# An antibody Fv against a Chloroflexota death-on-curing toxin

The target, a death-on-curing family toxin from a type II toxin-antitoxin system: MAINYLSQFDMLQIRTKLAAELREQFDVMNLNGLQSALAAPRQVVFGQELYPLLWDKAATLLTLLIRNHPFYDGNKRIAMLGVREFLRRNGWQLVVSHEEASAFTKGIVLGRNDVDEVKAWLQAHTHALQP

The starting heavy and light variable domains: VH: EVKLVESGGGLVKPGGSLKLSCAASGFTFSKYRMSWVRQSPEKRLEWVAEVLPNGIRKYYPDTVTGRFTISRDNAKNILYLEMSSLRSEDTAMYYCTRALPEKGDDRSFAYWGQGTLVTVSA VL: DILLTQSPASLSASVGETVTITCRASENVDDDLAWYQQKQGKSPQLLVYNADELAEGVPSRFSGSGSDTQFSLKINTLQPEDFGTYYCQHGFRRPLTFGGGTKLEIK

Co-folded model of the target and the binder:
Amino acid sequence: MAINYLSQFDMLQIRTKLAAELREQFDVMNLNGLQSALAAPRQVVFGQELYPLLWDKAATLLTLLIRNHPFYDGNKRIAMLGVREFLRRNGWQLVVSHEEASAFTKGIVLGRNDVDEVKAWLQAHTHALQP
Amino acid sequence: EVKLVESGGGLVKPGGSLKLSCAASGFTFSKYRMSWVRQSPEKRLEWVAEVLPNGIRKYYPDTVTGRFTISRDNAKNILYLEMSSLRSEDTAMYYCTRALPEKGDDRSFAYWGQGTLVTVSA
Amino acid sequence: DILLTQSPASLSASVGETVTITCRASENVDDDLAWYQQKQGKSPQLLVYNADELAEGVPSRFSGSGSDTQFSLKINTLQPEDFGTYYCQHGFRRPLTFGGGTKLEIK
């Protein structure tokens, strides 16, 4: 029933862990862009959720984390890790090769994948977690 | 039209210092990461410095850390490389470079100046 | 540091031939691989970025491919102006490094 959303703290922890693994820093470039991307999945307009389905929320999150460019570097990788954690918290496992995830997120940067295509892609590459 | 013009190269003795400049035009200078890349007489390319748009974060490979300082003047659209404790192996053509647009995570060197030659010789 | 190994170190080919140059990374660099052409006496010029994206103004006879650790630059229908030295470069993490270069000589 309740959706488990990512916080700014969650995203900064994801950034920090990835940066440590790569010996990078991935500093924040646009904090407002980060906050906006994290807020968008829960946005309510006139008493109705703008993105009512989990898959709409996940697609919007991934797309905006990439296109808002919140970090100086690592935005695609951090965004993919973010949407993976978002789905996991809500009972879904994203299963995709590193190569395929990299190619798909490149398409988002280049404007080749609209939000509906991102939604379909996420649905095709996820399955329910089993207790 | 992106234009990068380096200056300040020359002949210097080992242990000496030089300051390179790169005049930039044709783009909003303060929005881009800028870098220096050098090419040795053996034609090997080496990235030697990077500065982020606001001028605060700076990065260097171990080969030059502690001897080279990159800086930028966003009001004048000038990139600098201060080089000290120069060695013969620092002899190279030094190029000023700009990244592609800051959107996306690309770290290629999209635009290059014509270079300025630094020769370190006794 | 990530080592880029180019092969061959040099090659000769005739006008009209198709050539392929390879770049192998010591670690996964995703698609963060660029190719440059340097003609005698000139600055390097970006040909390909993100492994397979042509830079603006680059002829379509050039193409890049590969991902992760293995990359190629292909030149179809070689022209006289294509001789020079070709370099790969990764941007996956600092330090950013270049391959050792491939000299392309036209017979």

The site combined the target's helical residues, including Leu22, Asn75 to Arg77 and a stretch from His98 to Leu110, with loops carrying Glu24, Asp27, His69, Tyr72, Asp73 and Arg112. Numbering is sequential along each chain. All structures here were computed, and every binding effect is a prediction drawn from them, not a measurement.

## The heavy-chain loops and their light-chain neighbors

Round 1 changed heavy-chain arginine 33 to glutamine and arginine 57 to asparagine. Against the starting design, predicted binding was far weaker. Arg33 had formed a salt bridge with target Asp73, while Arg57 paired with Asp27 and hydrogen-bonded to Gln25. The variant could not be docked reliably, perhaps because shorter, neutral amides cannot replace those charge pairs.

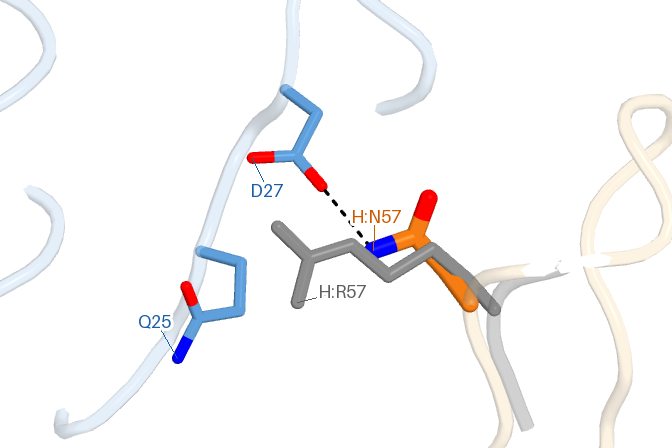
Heavy-chain arginine 57 to asparagine near target Gln25 and Asp27, with the old side chain gray, the new one orange and target residues blue. Only one of the repeated predictions is pictured each time, with dashes for its possible hydrogen bonds; the text follows the consensus of the predictions, so the two can differ.

Round 2 changed heavy-chain lysine 103 to serine and light-chain aspartate 52 to tyrosine. Relative to the best design so far, predicted affinity fell sharply. Lys103 had only grazed target His69, whereas Asp52 had a salt bridge to Lys106. No dependable pose emerged. The lost acid was a plausible cause, though Lys103 may also have mattered.

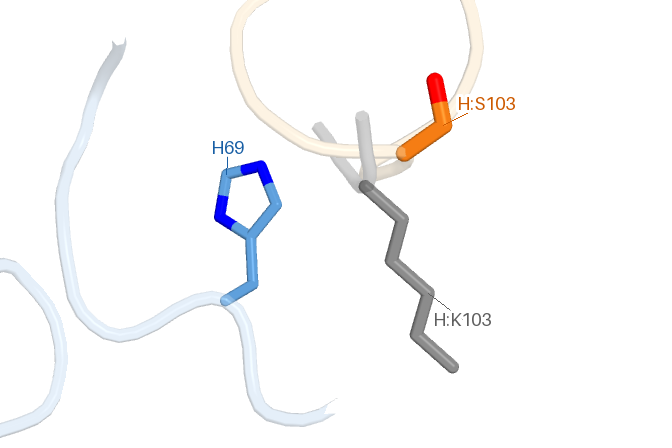
Heavy-chain lysine 103 to serine, overlaid on the earlier pose near target His69.

Round 3 tried heavy-chain glycine 104 to glutamine and arginine 107 to lysine, which left modeled binding about the same. Gln104 gave up glycine's backbone hydrogen bond to target His69 and merely brushed Leu110. Lys107 kept the salt bridge to Asp73 but lost the one to Glu24. Retaining the positive charge may have been enough.

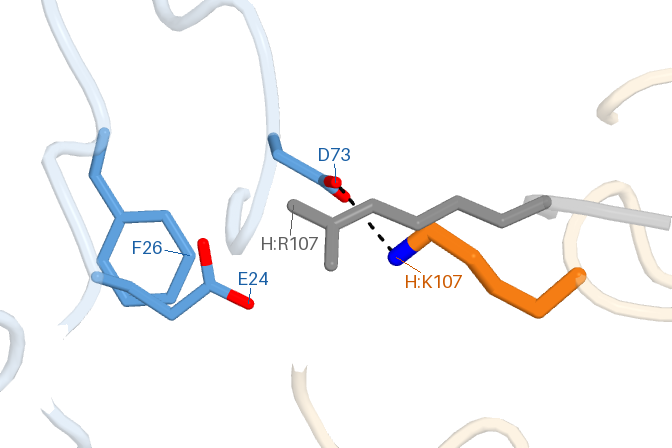
Heavy-chain arginine 107 to lysine near target Glu24, Phe26 and Asp73.

Round 4 combined heavy-chain arginine 107 to serine with light-chain aspartate 30 to tyrosine and aspartate 31 to asparagine. Predicted affinity went far down. Arg107 had bridged target Glu24 and Asp73, Asp30 had hydrogen-bonded to His98, and Asp31 had paired with Lys76 and Lys106. With three charges removed together and no trustworthy pose, the cause could not be isolated.

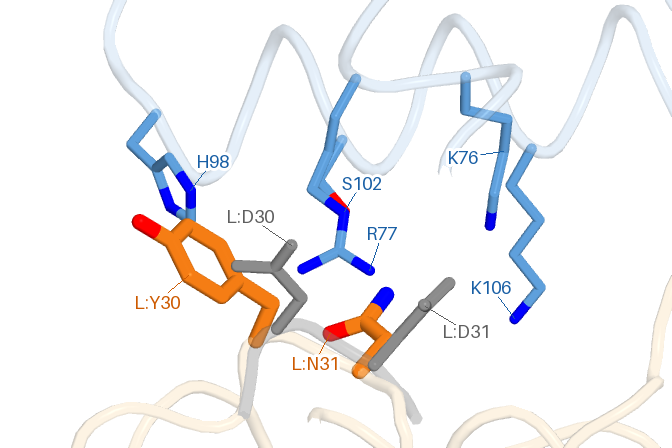
Light-chain aspartate 30 to tyrosine and aspartate 31 to asparagine, overlaid on the earlier pose near target Lys76, Arg77, His98, Ser102 and Lys106.

In round 5, heavy-chain glutamate 102 to lysine and light-chain phenylalanine 92 to isoleucine came out far worse in the prediction. Glu102 had made a backbone hydrogen bond with target His69, and Phe92 had rested against Leu22 and Arg77. The variant's placement was uncertain. Either reversing a charge or swapping a flat ring for a branched side chain could have upset the fit.

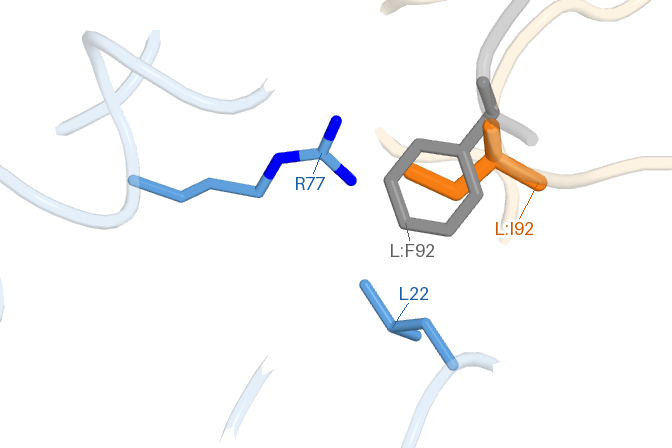
Light-chain phenylalanine 92 to isoleucine near target Leu22 and Arg77.

## The middle of CDR-H3

For round 6, heavy-chain lysine 103 to glycine and glycine 104 to asparagine brought a decrease in computed binding. Position 104 lost its backbone hydrogen bond to target His69, and both new residues made only glancing contact. Nearby, heavy-chain Asp105 lost its bond to the target's Gly74 backbone. Shifting the flexible glycine by one position may have reshaped the loop.

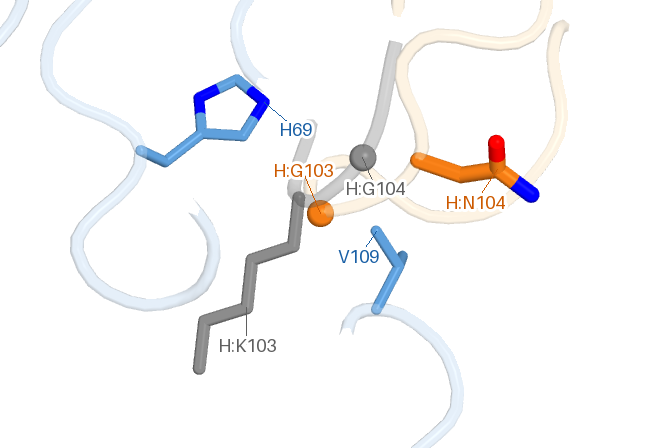
Heavy-chain lysine 103 to glycine and glycine 104 to asparagine near target His69 and Val109.

Round 7 paired heavy-chain lysine 103 to glycine with light-chain phenylalanine 92 to tyrosine. Predicted binding was weaker than for the best design so far. Tyr92 preserved phenylalanine's contacts with target Leu22 and Arg77, while the backbone bond to His69 moved from heavy-chain Gly104 to Gly103. The contacts explained little, but suspicion fell on Gly103, shared with round 6.

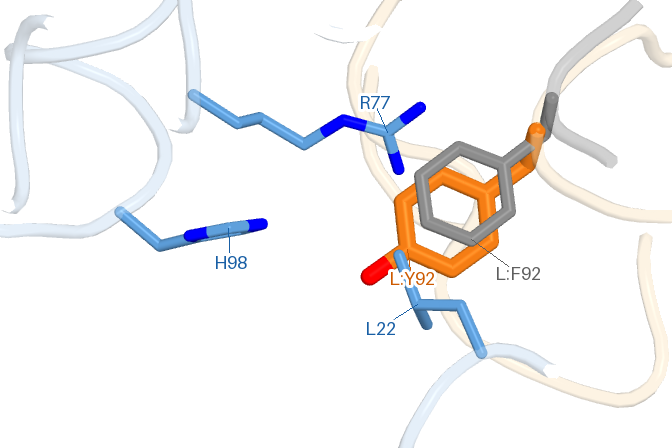
Light-chain phenylalanine 92 to tyrosine near target Leu22, Arg77 and His98.

Round 8 changed heavy-chain aspartate 105 to serine and arginine 107 to lysine, and expected affinity was lowered. Asp105 had hydrogen-bonded to the target backbone from Gly74 to Lys76, near the start of a helix, where exposed amides suit a carboxylate. Ser105 held no lasting contact, while Lys107 still paired with Asp73. Since round 3 had tolerated that lysine, the serine was the likelier cause.

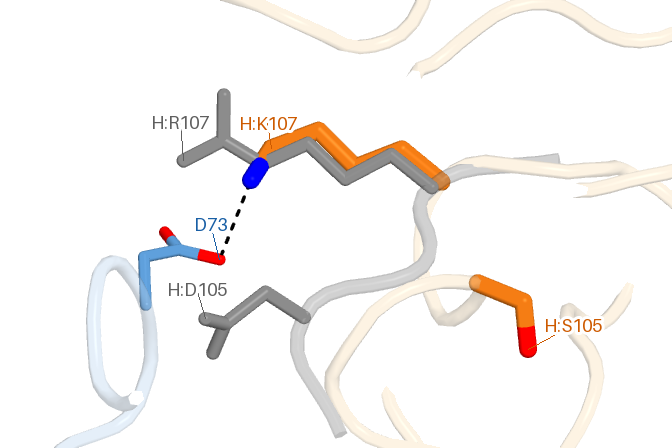
Heavy-chain aspartate 105 to serine and arginine 107 to lysine near target Asp73, with the old binder overlaid on the new pose.

## The light-chain loops and the flanking helices

Round 9 tried light-chain asparagine 50 to aspartate and arginine 93 to tyrosine, which worsened modeled binding. Asp50 kept the same backbone bond and packing with target Lys106, without gaining a salt bridge. Tyr93 still lay against Glu24 but lost arginine's contact with Leu22. That loss may have outweighed removing a positive charge near Arg23.

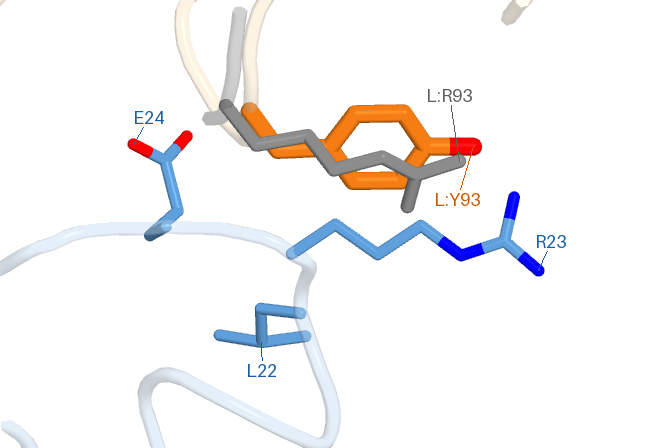
Light-chain arginine 93 to tyrosine near target Leu22, Arg23 and Glu24.

Round 10 changed light-chain glutamate 53 to tyrosine and arginine 93 to phenylalanine. Predicted affinity dropped steeply. Glu53 had formed salt bridges with target Lys106 and Arg112 while leaning on Leu110, and Arg93 had lain across Leu22 and Glu24. No convincing pose remained, suggesting that aromatic rings poorly replaced one or both of these flexible, charged side chains.

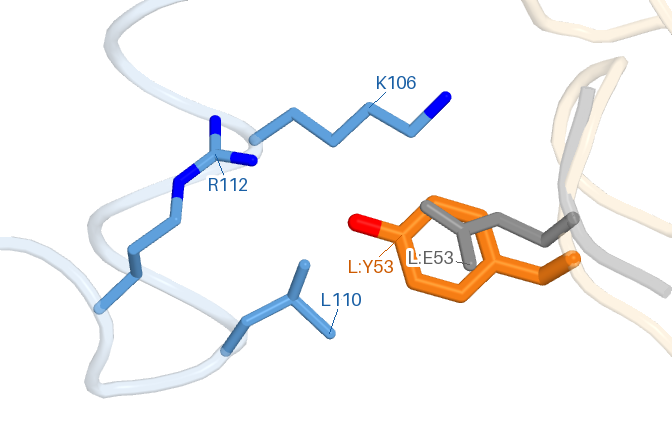
Light-chain glutamate 53 to tyrosine near target Lys106, Leu110 and Arg112.

In round 11, light-chain asparagine 28 to histidine and aspartate 31 to asparagine came out better in the prediction, and both were carried forward. Position 28 only skimmed target His98, before and after. Asn31 traded salt bridges with Lys76 and Lys106 for a hydrogen bond to the Glu99 backbone. Heavy-chain Arg33 and Gly104 also gained bonds to target Tyr72 and Lys76, respectively, so the Fv may have settled differently. Asn31 alone therefore seemed unlikely to explain round 4.

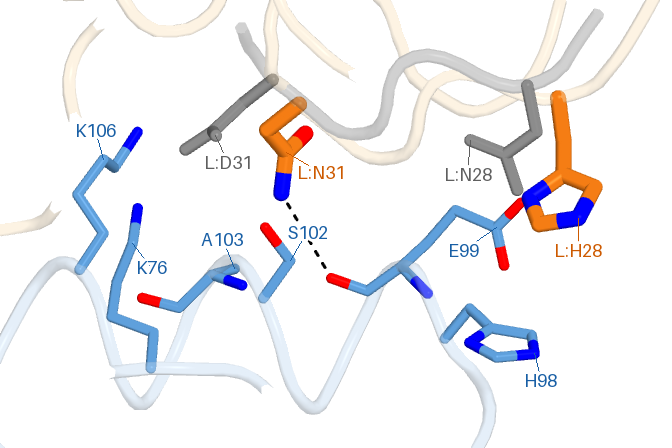
Light-chain asparagine 28 to histidine and aspartate 31 to asparagine near target Lys76, His98, Glu99, Ser102 and Lys106.

## Where CDR-H3 meets the light chain

For round 12, heavy-chain arginine 107 to histidine and light-chain aspartate 30 to serine brought a large decrease in computed binding. Arg107 had bridged target Glu24 and Asp73, and Asp30 had been resting on Ser102. The pose became unreliable. Histidine is shorter and mostly neutral, so losing the charge was a reasonable explanation, although position 30 had changed here just as in round 4.

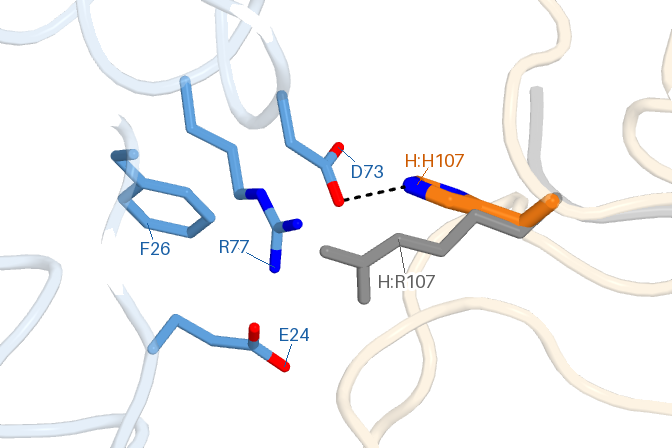
Heavy-chain arginine 107 to histidine near target Glu24, Phe26, Asp73 and Arg77.

Round 13 joined heavy-chain glycine 104 to asparagine with light-chain phenylalanine 92 to tyrosine. Against the best design so far, predicted binding was stronger, and both were kept. Asn104 retained the backbone bond to target Lys76 and added packing against Val109. Tyr92 kept its backbone bond to Arg77, with its packing shifting from Leu22 to that arginine. Heavy-chain Asp105 gained a salt bridge to Lys76. Both changes had fared worse alongside Gly103, which further implicated that glycine, although the light chain had since changed too.

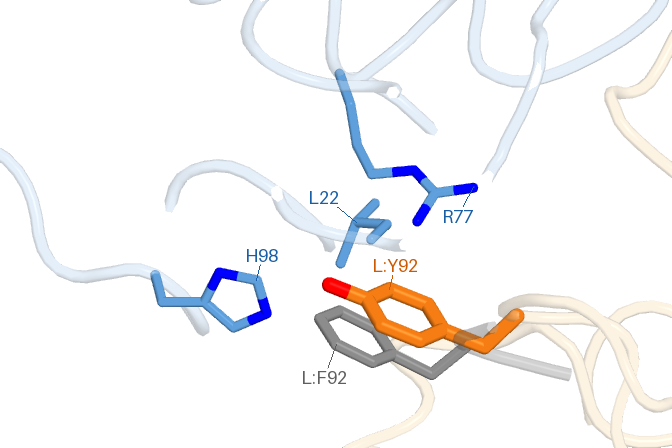
Light-chain phenylalanine 92 to tyrosine near target Leu22, Arg77 and His98.

## CDR-H2 and the light-chain loops

Round 14 changed heavy-chain leucine 52 to isoleucine, light-chain histidine 28 back to asparagine, and light-chain asparagine 50 to glycine. Predicted affinity rose greatly, and all three were carried forward. Ile52 sat against target Tyr72 as leucine had, Asn28 eased away from His98, and Gly50 kept the backbone bond to Lys106. Elsewhere, light-chain Asn31 gained packing and a hydrogen bond with Ser102, and heavy-chain Asp105 added a backbone bond to Lys76. Glycine may have made room beside the helix, but the contacts did not explain so large a gain or single out one change.

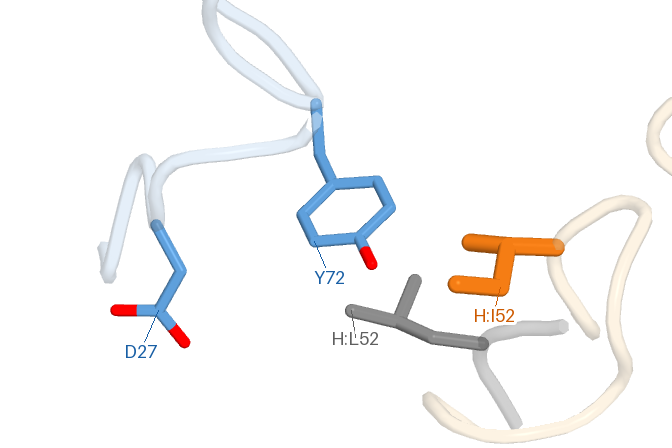
Heavy-chain leucine 52 to isoleucine near target Asp27 and Tyr72.

Round 15 tried heavy-chain asparagine 54 to tyrosine and light-chain arginine 94 to serine, which worsened modeled binding. Asn54 had scarcely reached target Tyr72, and Tyr54 found no stable contact. Ser94 hydrogen-bonded to Glu24 but gave up arginine's salt bridges with Glu24 and Asp73. Heavy-chain Arg33 lost its bridge to Asp73 too, so poorer charge pairing was the likely cost.

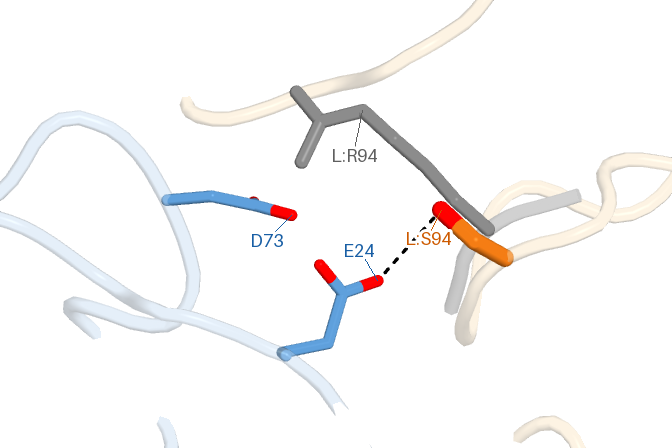
Light-chain arginine 94 to serine near target Glu24 and Asp73.

## What the target wants from a binder

The best design overall came from round 14, with a confidently modeled interface and far stronger predicted binding than the start. It carried new residues at heavy-chain Ile52 and Asn104 and light-chain Asn31, Gly50 and Tyr92.

Its sequences: VH: EVKLVESGGGLVKPGGSLKLSCAASGFTFSKYRMSWVRQSPEKRLEWVAEVIPNGIRKYYPDTVTGRFTISRDNAKNILYLEMSSLRSEDTAMYYCTRALPEKNDDRSFAYWGQGTLVTVSA VL: DILLTQSPASLSASVGETVTITCRASENVDNDLAWYQQKQGKSPQLLVYGADELAEGVPSRFSGSGSDTQFSLKINTLQPEDFGTYYCQHGYRRPLTFGGGTKLEIK

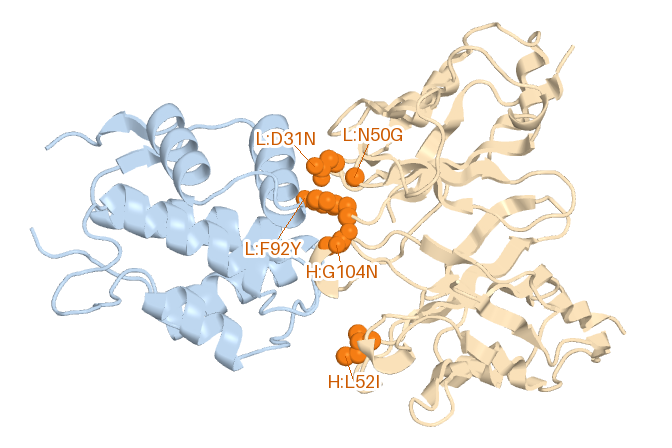
The final complex, with the target pale blue, the binder pale orange and side chains that differ from the start as orange spheres.

The predictions favored positive side chains facing target Glu24, Asp27 and Asp73: arginines at heavy-chain 33, 57 and 107 and light-chain 94, with lysine tolerated at 107. They favored acids at light-chain 52 and 53 for target Lys106 and Arg112, and heavy-chain Asp105 against Asn75 and Lys76. Packing came from branched heavy-chain Ile52 on target Tyr72, an aromatic light-chain 92 on Leu22 and Arg77, and light-chain Arg93 across Leu22 and Glu24. Compact, neutral residues at light-chain 31 and 50 suited the helix bearing Ser102 and Lys106.

The predictions disfavored removing those charges, placing aromatics at light-chain 93, or replacing heavy-chain Lys103 or light-chain Asp30, despite their modest contacts. Because changes always came in groups, each preference remains an inference.